Interviewer: A serine near the end of a helix sits in the middle of this site on the chromosome partitioning protein ParB, from Alphaproteobacteria. A helical minibinder of 71 residues lies across it.

The target sequence is MARNEPVQIHEISVDEIYVPAPRRKTLKDAKVEELAEDILENGQLRPIQVRLGKDRYVLIEGYHRLQACMSLGEKIIEAYIVQAKKF

The starting binder is SRELREIVRYHIEVNADLYGQFEPETARALKAQLRETVGSARSVREGERLAKKFVVFLFKLLRAVKEAEAQ

Predicted starting complex, target first:
């Protein structure tokens, strides 16, 4: 299993999640559309992955899921809070 | 109602980039359509569901426009 295997699911505010600028350029509208429609119909998402930052969470994985939830007007999203071991 | 207007305002705000991918006149018409659709809701819950359906419609419309431009 990948080192980022989640251990706890948290409900966090989308406003508390920072998306690094280089990552924002990878957004694919067709993928967001697919996920938004799936969420609307089925109501369930695989949690995103974030890490703790100084003031906010920092997105690690799940940008399209995050964007789909935000576009649907959801203010809360499920996330795993992951931390890597130091070297 | 006030709650319904706030639903519309929030959905426009969080989707500003999506609306920005349409021509300005088209974006204005789509926002007006959202206001009318959500404003007709009989409850806050119905209003939120209508707004969510409208967002999926927006994504599908954008995809159709981009596919037509690619031909």
């Amino acid at each position: 299993m990948a080192r980022n295997e989640p251990v706890q699911i948290h409900e966090i505010s989308v406003d508390e999640i920072y998306v690094p600028a280089p990552r924002r350029k990878t957004l694919k509208d067709a993928k967001v559309e697919e996920l938004a429609e799936d969420i609307l119909e089925n109501g369930q998402l695989r949690p995103i992955q974030v890490r703790l930052g100084k003031d906010r969470y920092v997105l690690i994985e799940g940008y399209h899921r995050l964007q789909a939830c935000m576009s649907l007007g959801e203010k809360i999203i499920e996330a795993y809070i992951v931390q890597a071991k130091k070297f | 109602s006030r709650e319904l207007r706030e639903i519309v305002r929030y959905h426009i705000e969080v989707n500003a980039d999506l609306y920005g991918q349409f021509e300005p006149e088209t974006a204005r018409a789509l926002k007006a359509q959202l206001r009318e659709t959500v404003g007709s809701a009989r409850s806050v819950r119905e209003g939120e569901r209508l707004a969510k359906k409208f967002v999926v419609f927006l994504f599908k419309l954008l995809r159709a426009v981009k596919e037509a431009e690619a031909q």

What surrounds that serine?

Designer: Around the target's Ser71 are the nonpolar Val32, Ala36, Leu40 and Leu72, the acidic Asp29, Glu33 and Glu37, and a loop carrying Gly73, Glu74 and Lys75. The binder meets them with its first and third helices. Every structure and binding outcome here is computed, not measured. Each variant is made by swapping binder residues in the best design so far, called the template, and is compared with it.

Interviewer: Take serine in place of Asn15, which rests on the target's Ser71 and hydrogen-bonds to both its side chain and its backbone. True or false: this variant binds less tightly than the template.

Designer: True, it is predicted to bind far less tightly, and no reliable bound arrangement emerges. Asparagine's amide can donate and accept hydrogen bonds at once, and the shorter serine probably cannot reach both partners.

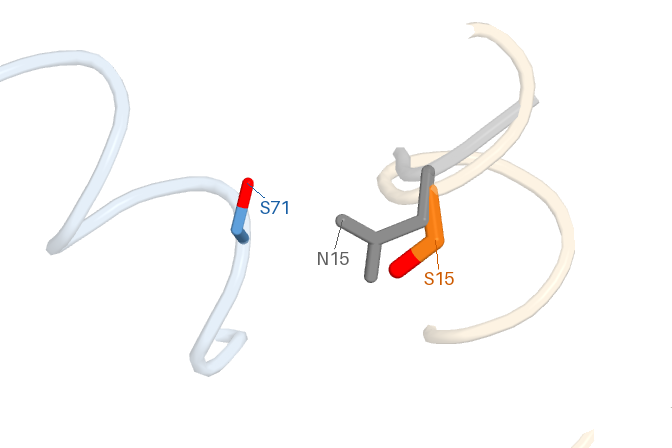
Serine in place of Asn15, overlaid on the template's pose by target Ser71, with the old side chain gray, the new one orange and target residues blue. Here and below, any dashes link polar atoms that lie close in one sampled model; the text counts only contacts that most of the models share.

Interviewer: Phe59, on the third helix, lies against the target's Val32, Glu33 and Ser71. How would asparagine in its place change engagement?

Designer: It greatly weakens predicted engagement, leaving the binder without a convincing position. The ring spans two target helices, and a small polar amide presumably cannot cover that surface.

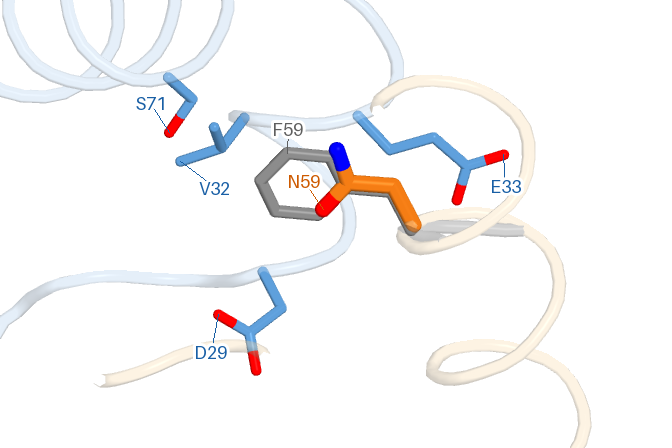
Asparagine in place of Phe59, overlaid on the template's pose near target Asp29, Val32, Glu33 and Ser71.

Interviewer: Consider threonine in place of Arg49, which grazes the target's Leu40, with asparagine in place of Val55, which sits against Ser71. Is that affinity-enhancing, affinity-reducing or neutral?

Designer: Strongly affinity-reducing in the prediction, with no dependable docking. I suspect the polar amide fits poorly in valine's close-packed spot, but the two swaps cannot be separated.

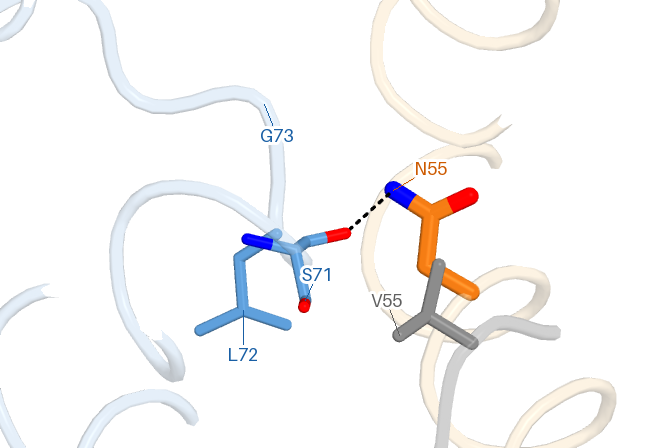
Asparagine in place of Val55, with target Ser71, Leu72 and Gly73.

Interviewer: Gln21, on the first helix, hydrogen-bonds to the target's Asp29. True or false: lysine in its place makes binding less tight.

Designer: False, it is predicted to bind far more tightly. Lys21 lies against Asp29 and forms a salt bridge with it. A positive charge likely suits this acidic edge better than a neutral amide does. This variant becomes the template.

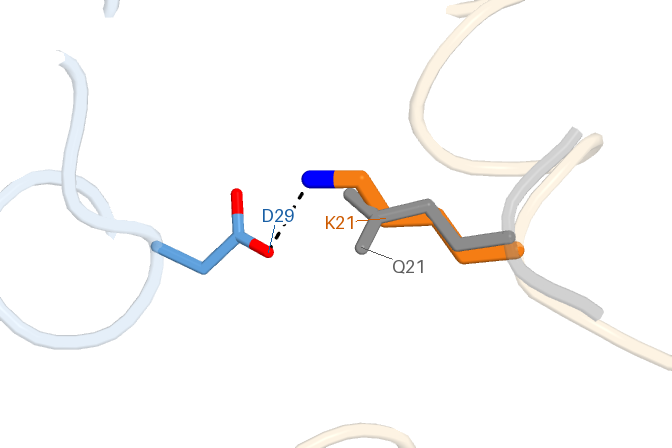
Lysine in place of Gln21, beside target Asp29.

Interviewer: The binder's Lys66 also forms a salt bridge with the target's Asp29. What would arginine in its place do to engagement?

Designer: It weakens modelled engagement, so lysine stays. Arg66 makes the same salt bridge, and the contacts do not explain the loss.

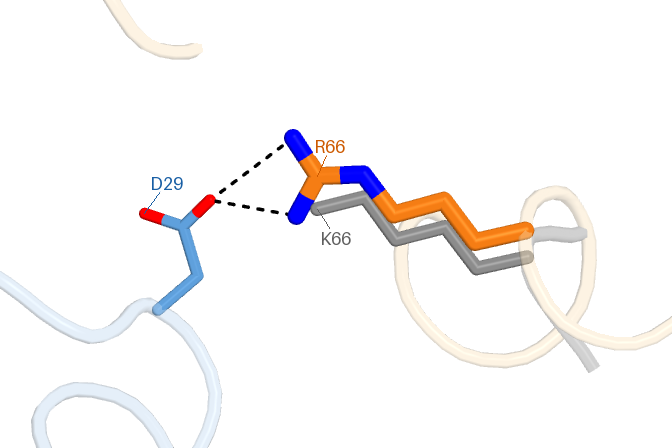
Arginine in place of Lys66, beside target Asp29.

Interviewer: Now combine serine in place of Asn15, the partner of target Ser71, with leucine in place of Val56, which nestles against the target's Ala36 and Glu37. How do you classify that?

Designer: As sharply affinity-reducing, by prediction, and the complex has no trustworthy arrangement. The serine swap does comparable damage alone, so this says little about leucine at position 56.

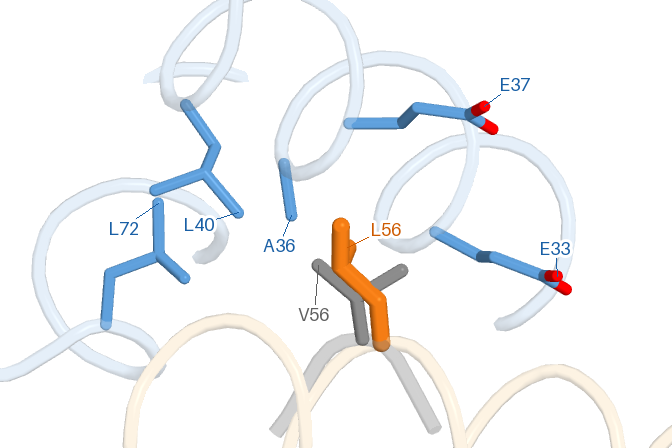
Leucine in place of Val56, with target Glu33, Ala36, Glu37, Leu40 and Leu72.

Interviewer: Leu62 brushes the target's Asp29, and Arg63 forms a salt bridge with its Glu33. True or false: alanine in place of Leu62 plus tyrosine in place of Arg63 loosens binding.

Designer: True, predicted binding is weaker. Neither new residue keeps a steady hold on the target. Two more salt bridges also go, from binder Lys60 to Glu33 and from binder Lys66 to Asp29. Removing a positive charge beside these acids is a plausible cause, though the smaller alanine may contribute.

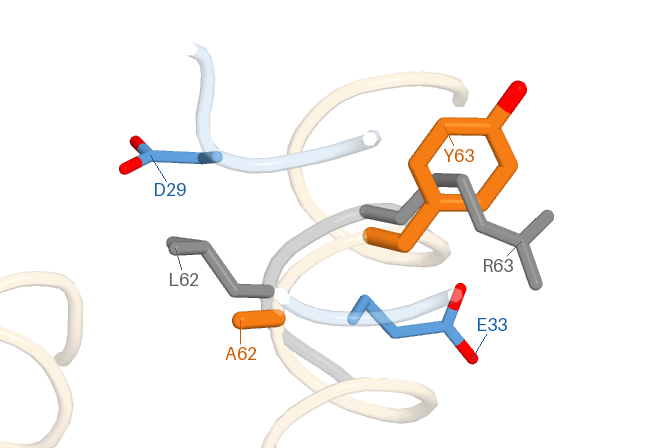
Tyrosine in place of Arg63 and alanine in place of Leu62, near target Asp29 and Glu33.

Interviewer: How would engagement change with serine in place of Phe59 and lysine in place of Arg63? The ring covers the target's Val32, Glu33 and Ser71, and the arginine pairs with Glu33.

Designer: Computed engagement falls steeply, and the binder finds no credible placement. Lysine keeps the charge, so losing the ring is the likelier cause. That fits the asparagine result at position 59, although serine is not tested alone.

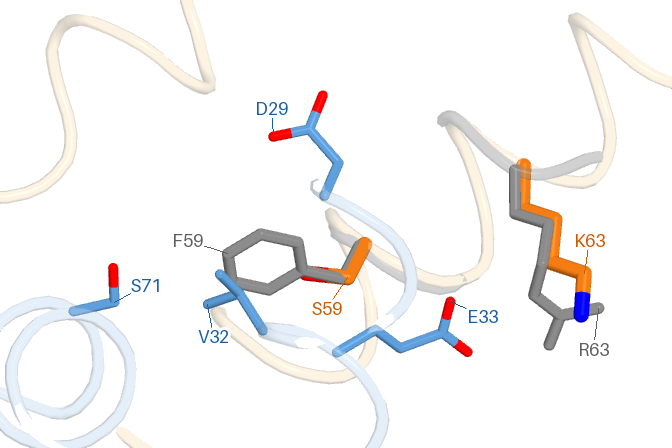
Serine in place of Phe59 and lysine in place of Arg63, overlaid on the template's pose near target Asp29, Val32, Glu33 and Ser71.

Interviewer: Tyr10 leans on Gly73 and Lys75 in the target's loop. Is histidine in its place enhancing, reducing or neutral for affinity?

Designer: Neutral, as modelled. His10 keeps both contacts and adds a hydrogen bond to the backbone of Gly73. Either flat ring seems able to cover the loop, and the extra bond brings no clear gain, so tyrosine stays.

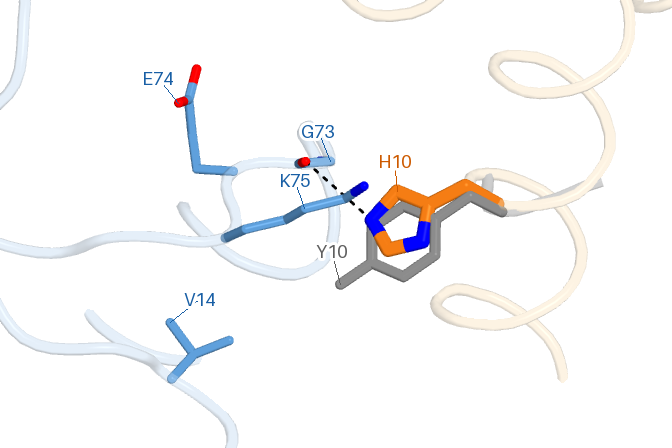
Histidine in place of Tyr10, with target Val14, Gly73, Glu74 and Lys75.

Interviewer: Take lysine in place of Glu23, a loop residue with no lasting target contact, and tryptophan in place of Leu62, which skims the target's Asp29. True or false: this variant binds less tightly.

Designer: False, it is expected to bind more tightly, and both swaps enter the template. Lys23 makes no steady contact, Trp62 only skims Asp29, and binder Lys66 loses its salt bridge to that residue. The contacts therefore do not account for the gain. A more positive binder might suit the acidic patch, or the large ring might steady the binder, but neither swap can take the credit alone.

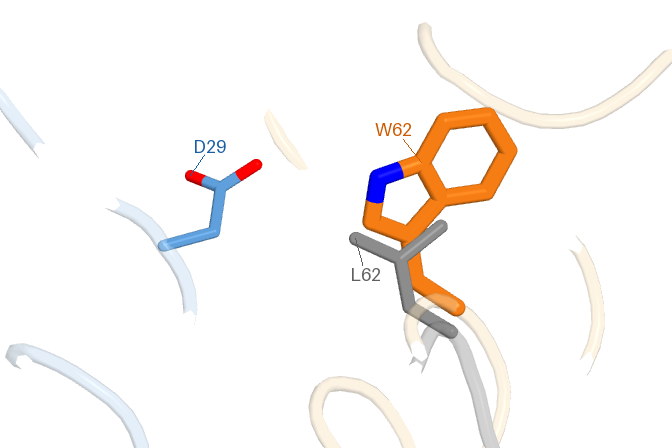
Tryptophan in place of Leu62, near target Asp29.

Interviewer: In this template Lys66 has no regular partner on the target. How does arginine in its place affect engagement now?

Designer: It leaves predicted engagement about unchanged, and lysine is kept. Arg66 finds no partner either. The same swap costs something in the earlier template, so it may matter only when this position reaches Asp29.

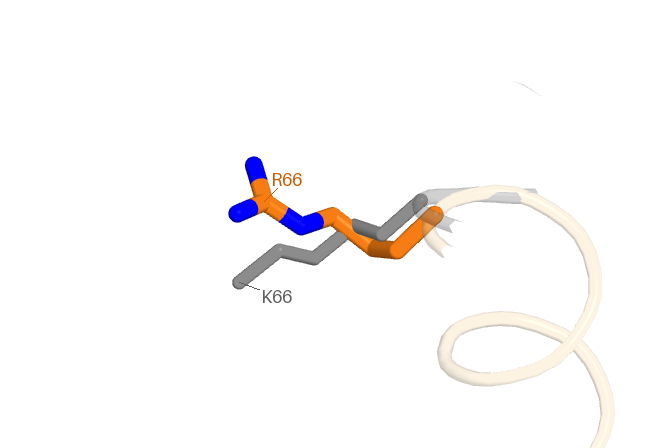
Arginine in place of Lys66, with no target residue close enough to draw.

Interviewer: Classify histidine in place of Arg49, which just reaches the target's Leu40, together with arginine in place of the unpaired Lys66.

Designer: Neutral in the prediction, so neither is adopted. His49 has the same glancing contact with Leu40, and Arg66 stays unpaired. Both appear too peripheral to matter much here.

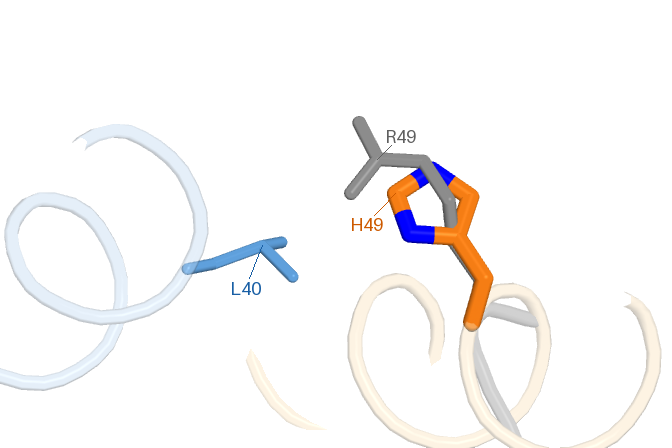
Histidine in place of Arg49, near target Leu40.

Interviewer: Val55 now sits against both Ser71 and Leu72 of the target. True or false: threonine in its place weakens binding.

Designer: False, modelled binding is roughly equal, and valine stays. Thr55 keeps both contacts and hydrogen-bonds to the backbone of Ser71. Threonine has nearly the same branched shape as valine, and the new bond may just offset the cost of burying a hydroxyl. So this position can accept some polarity, perhaps only when the shape is preserved.

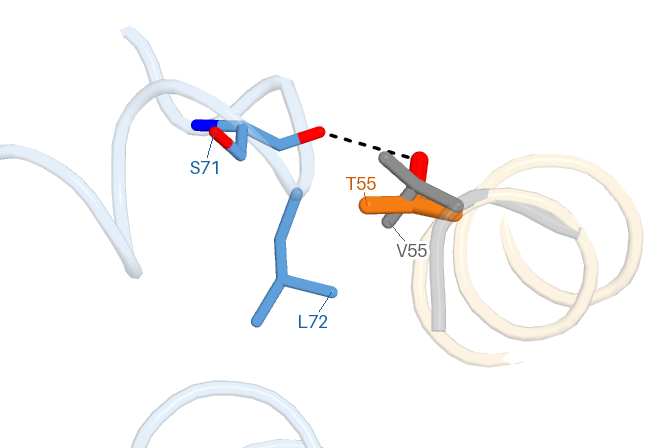
Threonine in place of Val55, with target Ser71 and Leu72.

Interviewer: Lys53 lies along the target's Leu40. What would methionine in its place do to engagement?

Designer: Computed engagement stays about level, and the template stands. Met53 lies along Leu40 too, which suggests that this contact uses the length of the side chain and does not need a charged tip.

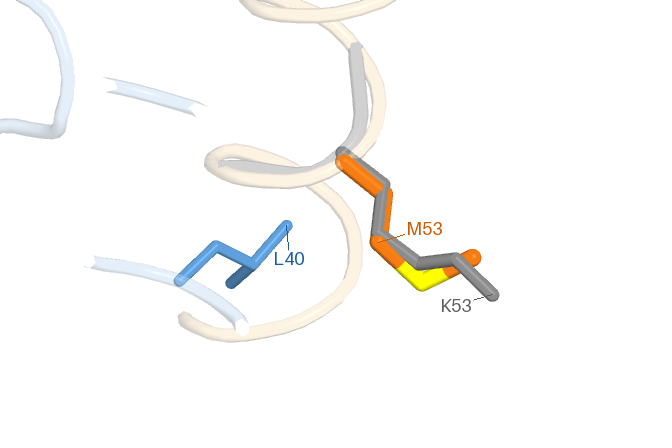
Methionine in place of Lys53, beside target Leu40.

Interviewer: Take asparagine in place of the binder's Val14, which lightly touches the target's Met70 and Ser71, with arginine in place of Lys53, the neighbor of target Leu40. Enhancing, reducing or neutral?

Designer: Markedly affinity-reducing, according to the prediction. Yet Asn14 settles against Met70 and Arg53 still lies on Leu40, so the contacts offer no clear explanation. Asparagine favors helices poorly and might disturb the neighboring Asn15, but the arginine cannot be ruled out.

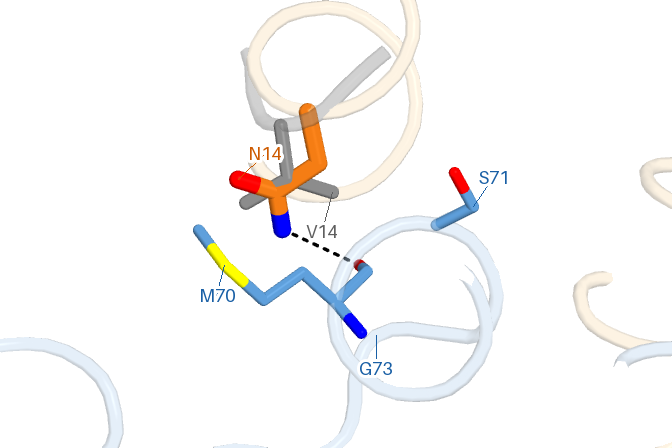
Asparagine in place of Val14, with target Met70, Ser71 and Gly73.

Interviewer: Tyr10 covers the target's Gly73 and Lys75, while His11 covers its Leu72 and Gly73. True or false: aspartate in place of Tyr10 with glutamine in place of His11 binds less tightly.

Designer: True, weaker binding is predicted. Asp10 hardly reaches Lys75 despite their opposite charges, and Gln11 has no sustained contact. Farther away, the salt bridge from binder Lys60 to target Glu33 disappears. Losing both rings probably leaves the loop uncovered, though I cannot divide the effect between them.

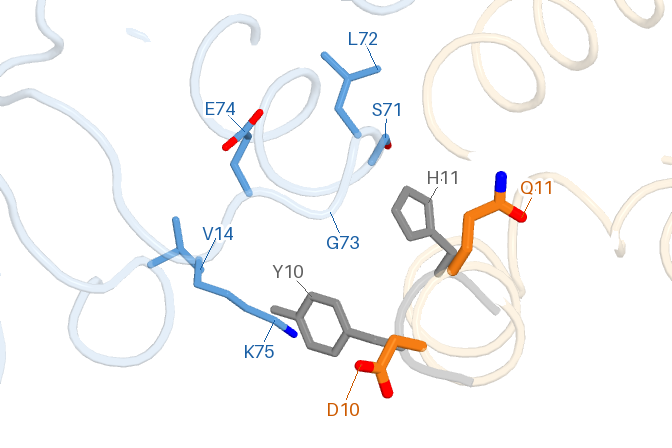
Aspartate in place of Tyr10 and glutamine in place of His11, near target Ser71, Leu72, Gly73, Glu74 and Lys75.

Interviewer: How would engagement respond to phenylalanine in place of His11, the ring over the target's Leu72 and Gly73?

Designer: It is expected to stay about the same, so histidine remains. Phe11 covers the same two residues. The flat ring appears to matter more than histidine's polar nitrogens.

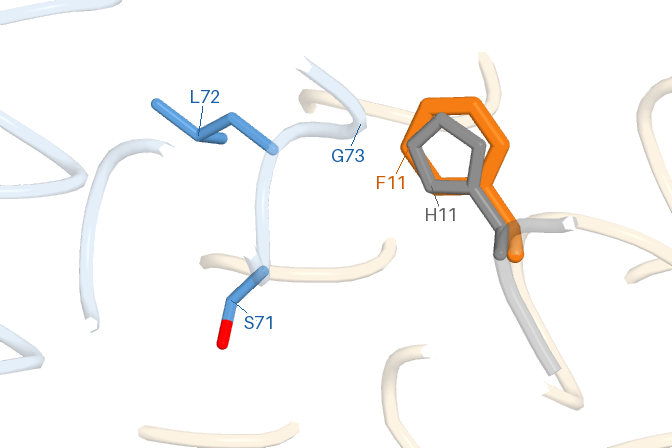
Phenylalanine in place of His11, with target Ser71, Leu72 and Gly73.

Interviewer: Classify threonine in place of Tyr10, which rests on the target's Gly73 and Lys75, plus tyrosine in place of Lys60, which lies against its Glu33 and forms salt bridges with Glu33 and Glu37.

Designer: Heavily affinity-reducing in the model, with no well-defined complex. The variant gives up a ring on the loop and a charge between two glutamates. Either loss could hurt, and their shares are unknown.

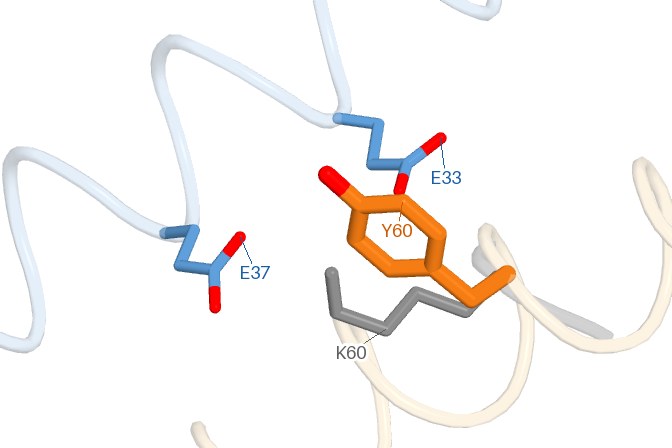
Tyrosine in place of Lys60, overlaid on the template's pose near target Glu33 and Glu37.

Interviewer: Consider histidine in place of Arg49 on its own, where the arginine grazes the target's Leu40. True or false: it binds less tightly than the template.

Designer: False, predicted binding is about equal, and arginine stays. His49 grazes Leu40 in turn, so the position seems to contribute little. That hints that Asn55 is the more harmful half of the earlier pair with Thr49, although threonine is never tested alone there.

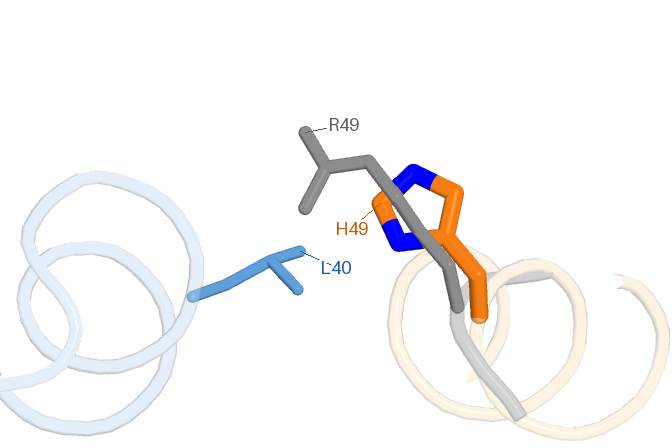
Histidine in place of Arg49, beside target Leu40.

Interviewer: Which design comes out best overall?

Designer: The one with lysine in place of Gln21, lysine in place of Glu23 and tryptophan in place of Leu62. It is predicted to bind far better than the starting design, and its modelled interface is well defined.

Its sequence is SRELREIVRYHIEVNADLYGKFKPETARALKAQLRETVGSARSVREGERLAKKFVVFLFKLWRAVKEAEAQ

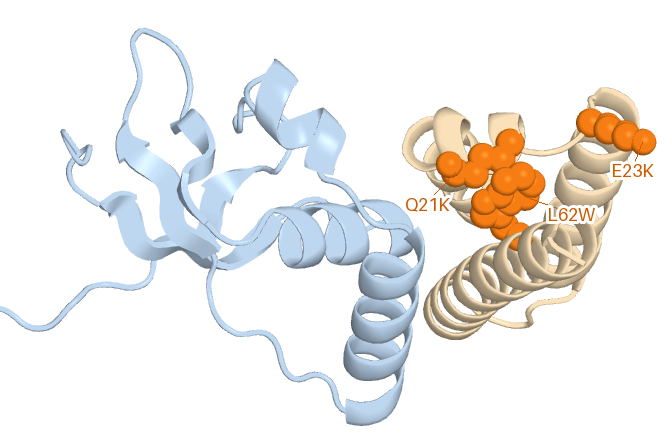
The whole final complex, with the target pale blue, the binder pale orange and the side chains that differ from the start as orange spheres.

Interviewer: So what does this target want from a binder?

Designer: At the center, the predictions favor an asparagine at binder position 15, hydrogen-bonded to the target's Ser71, and a large nonpolar ring at 59, across Val32, Glu33 and Ser71. Beside them, a compact branched residue, valine or threonine, suits position 55. Val56 rests on the target's Ala36 and Glu37, and Lys52 lies on Leu40 and Leu72 while pairing with Glu74, though neither is varied alone.

Along the acidic edge they favor positive charge. Lysine at 21, facing the target's Asp29, is the clearest single gain, and variants that remove the charge at 60 or 63, by Glu33 and Glu37, fare worse, albeit alongside other swaps. Lys23 and Trp62 help as a pair. Over the target's loop, rings suit positions 10 and 11, while position 53 accepts lysine or methionine and position 49 accepts arginine or histidine.

The predictions argue against shortening Asn15, putting a small polar residue at 59, or removing both rings from the loop. They also give no reason to count on an added hydrogen bond, since those gained at positions 10 and 55 leave expected binding about where it is.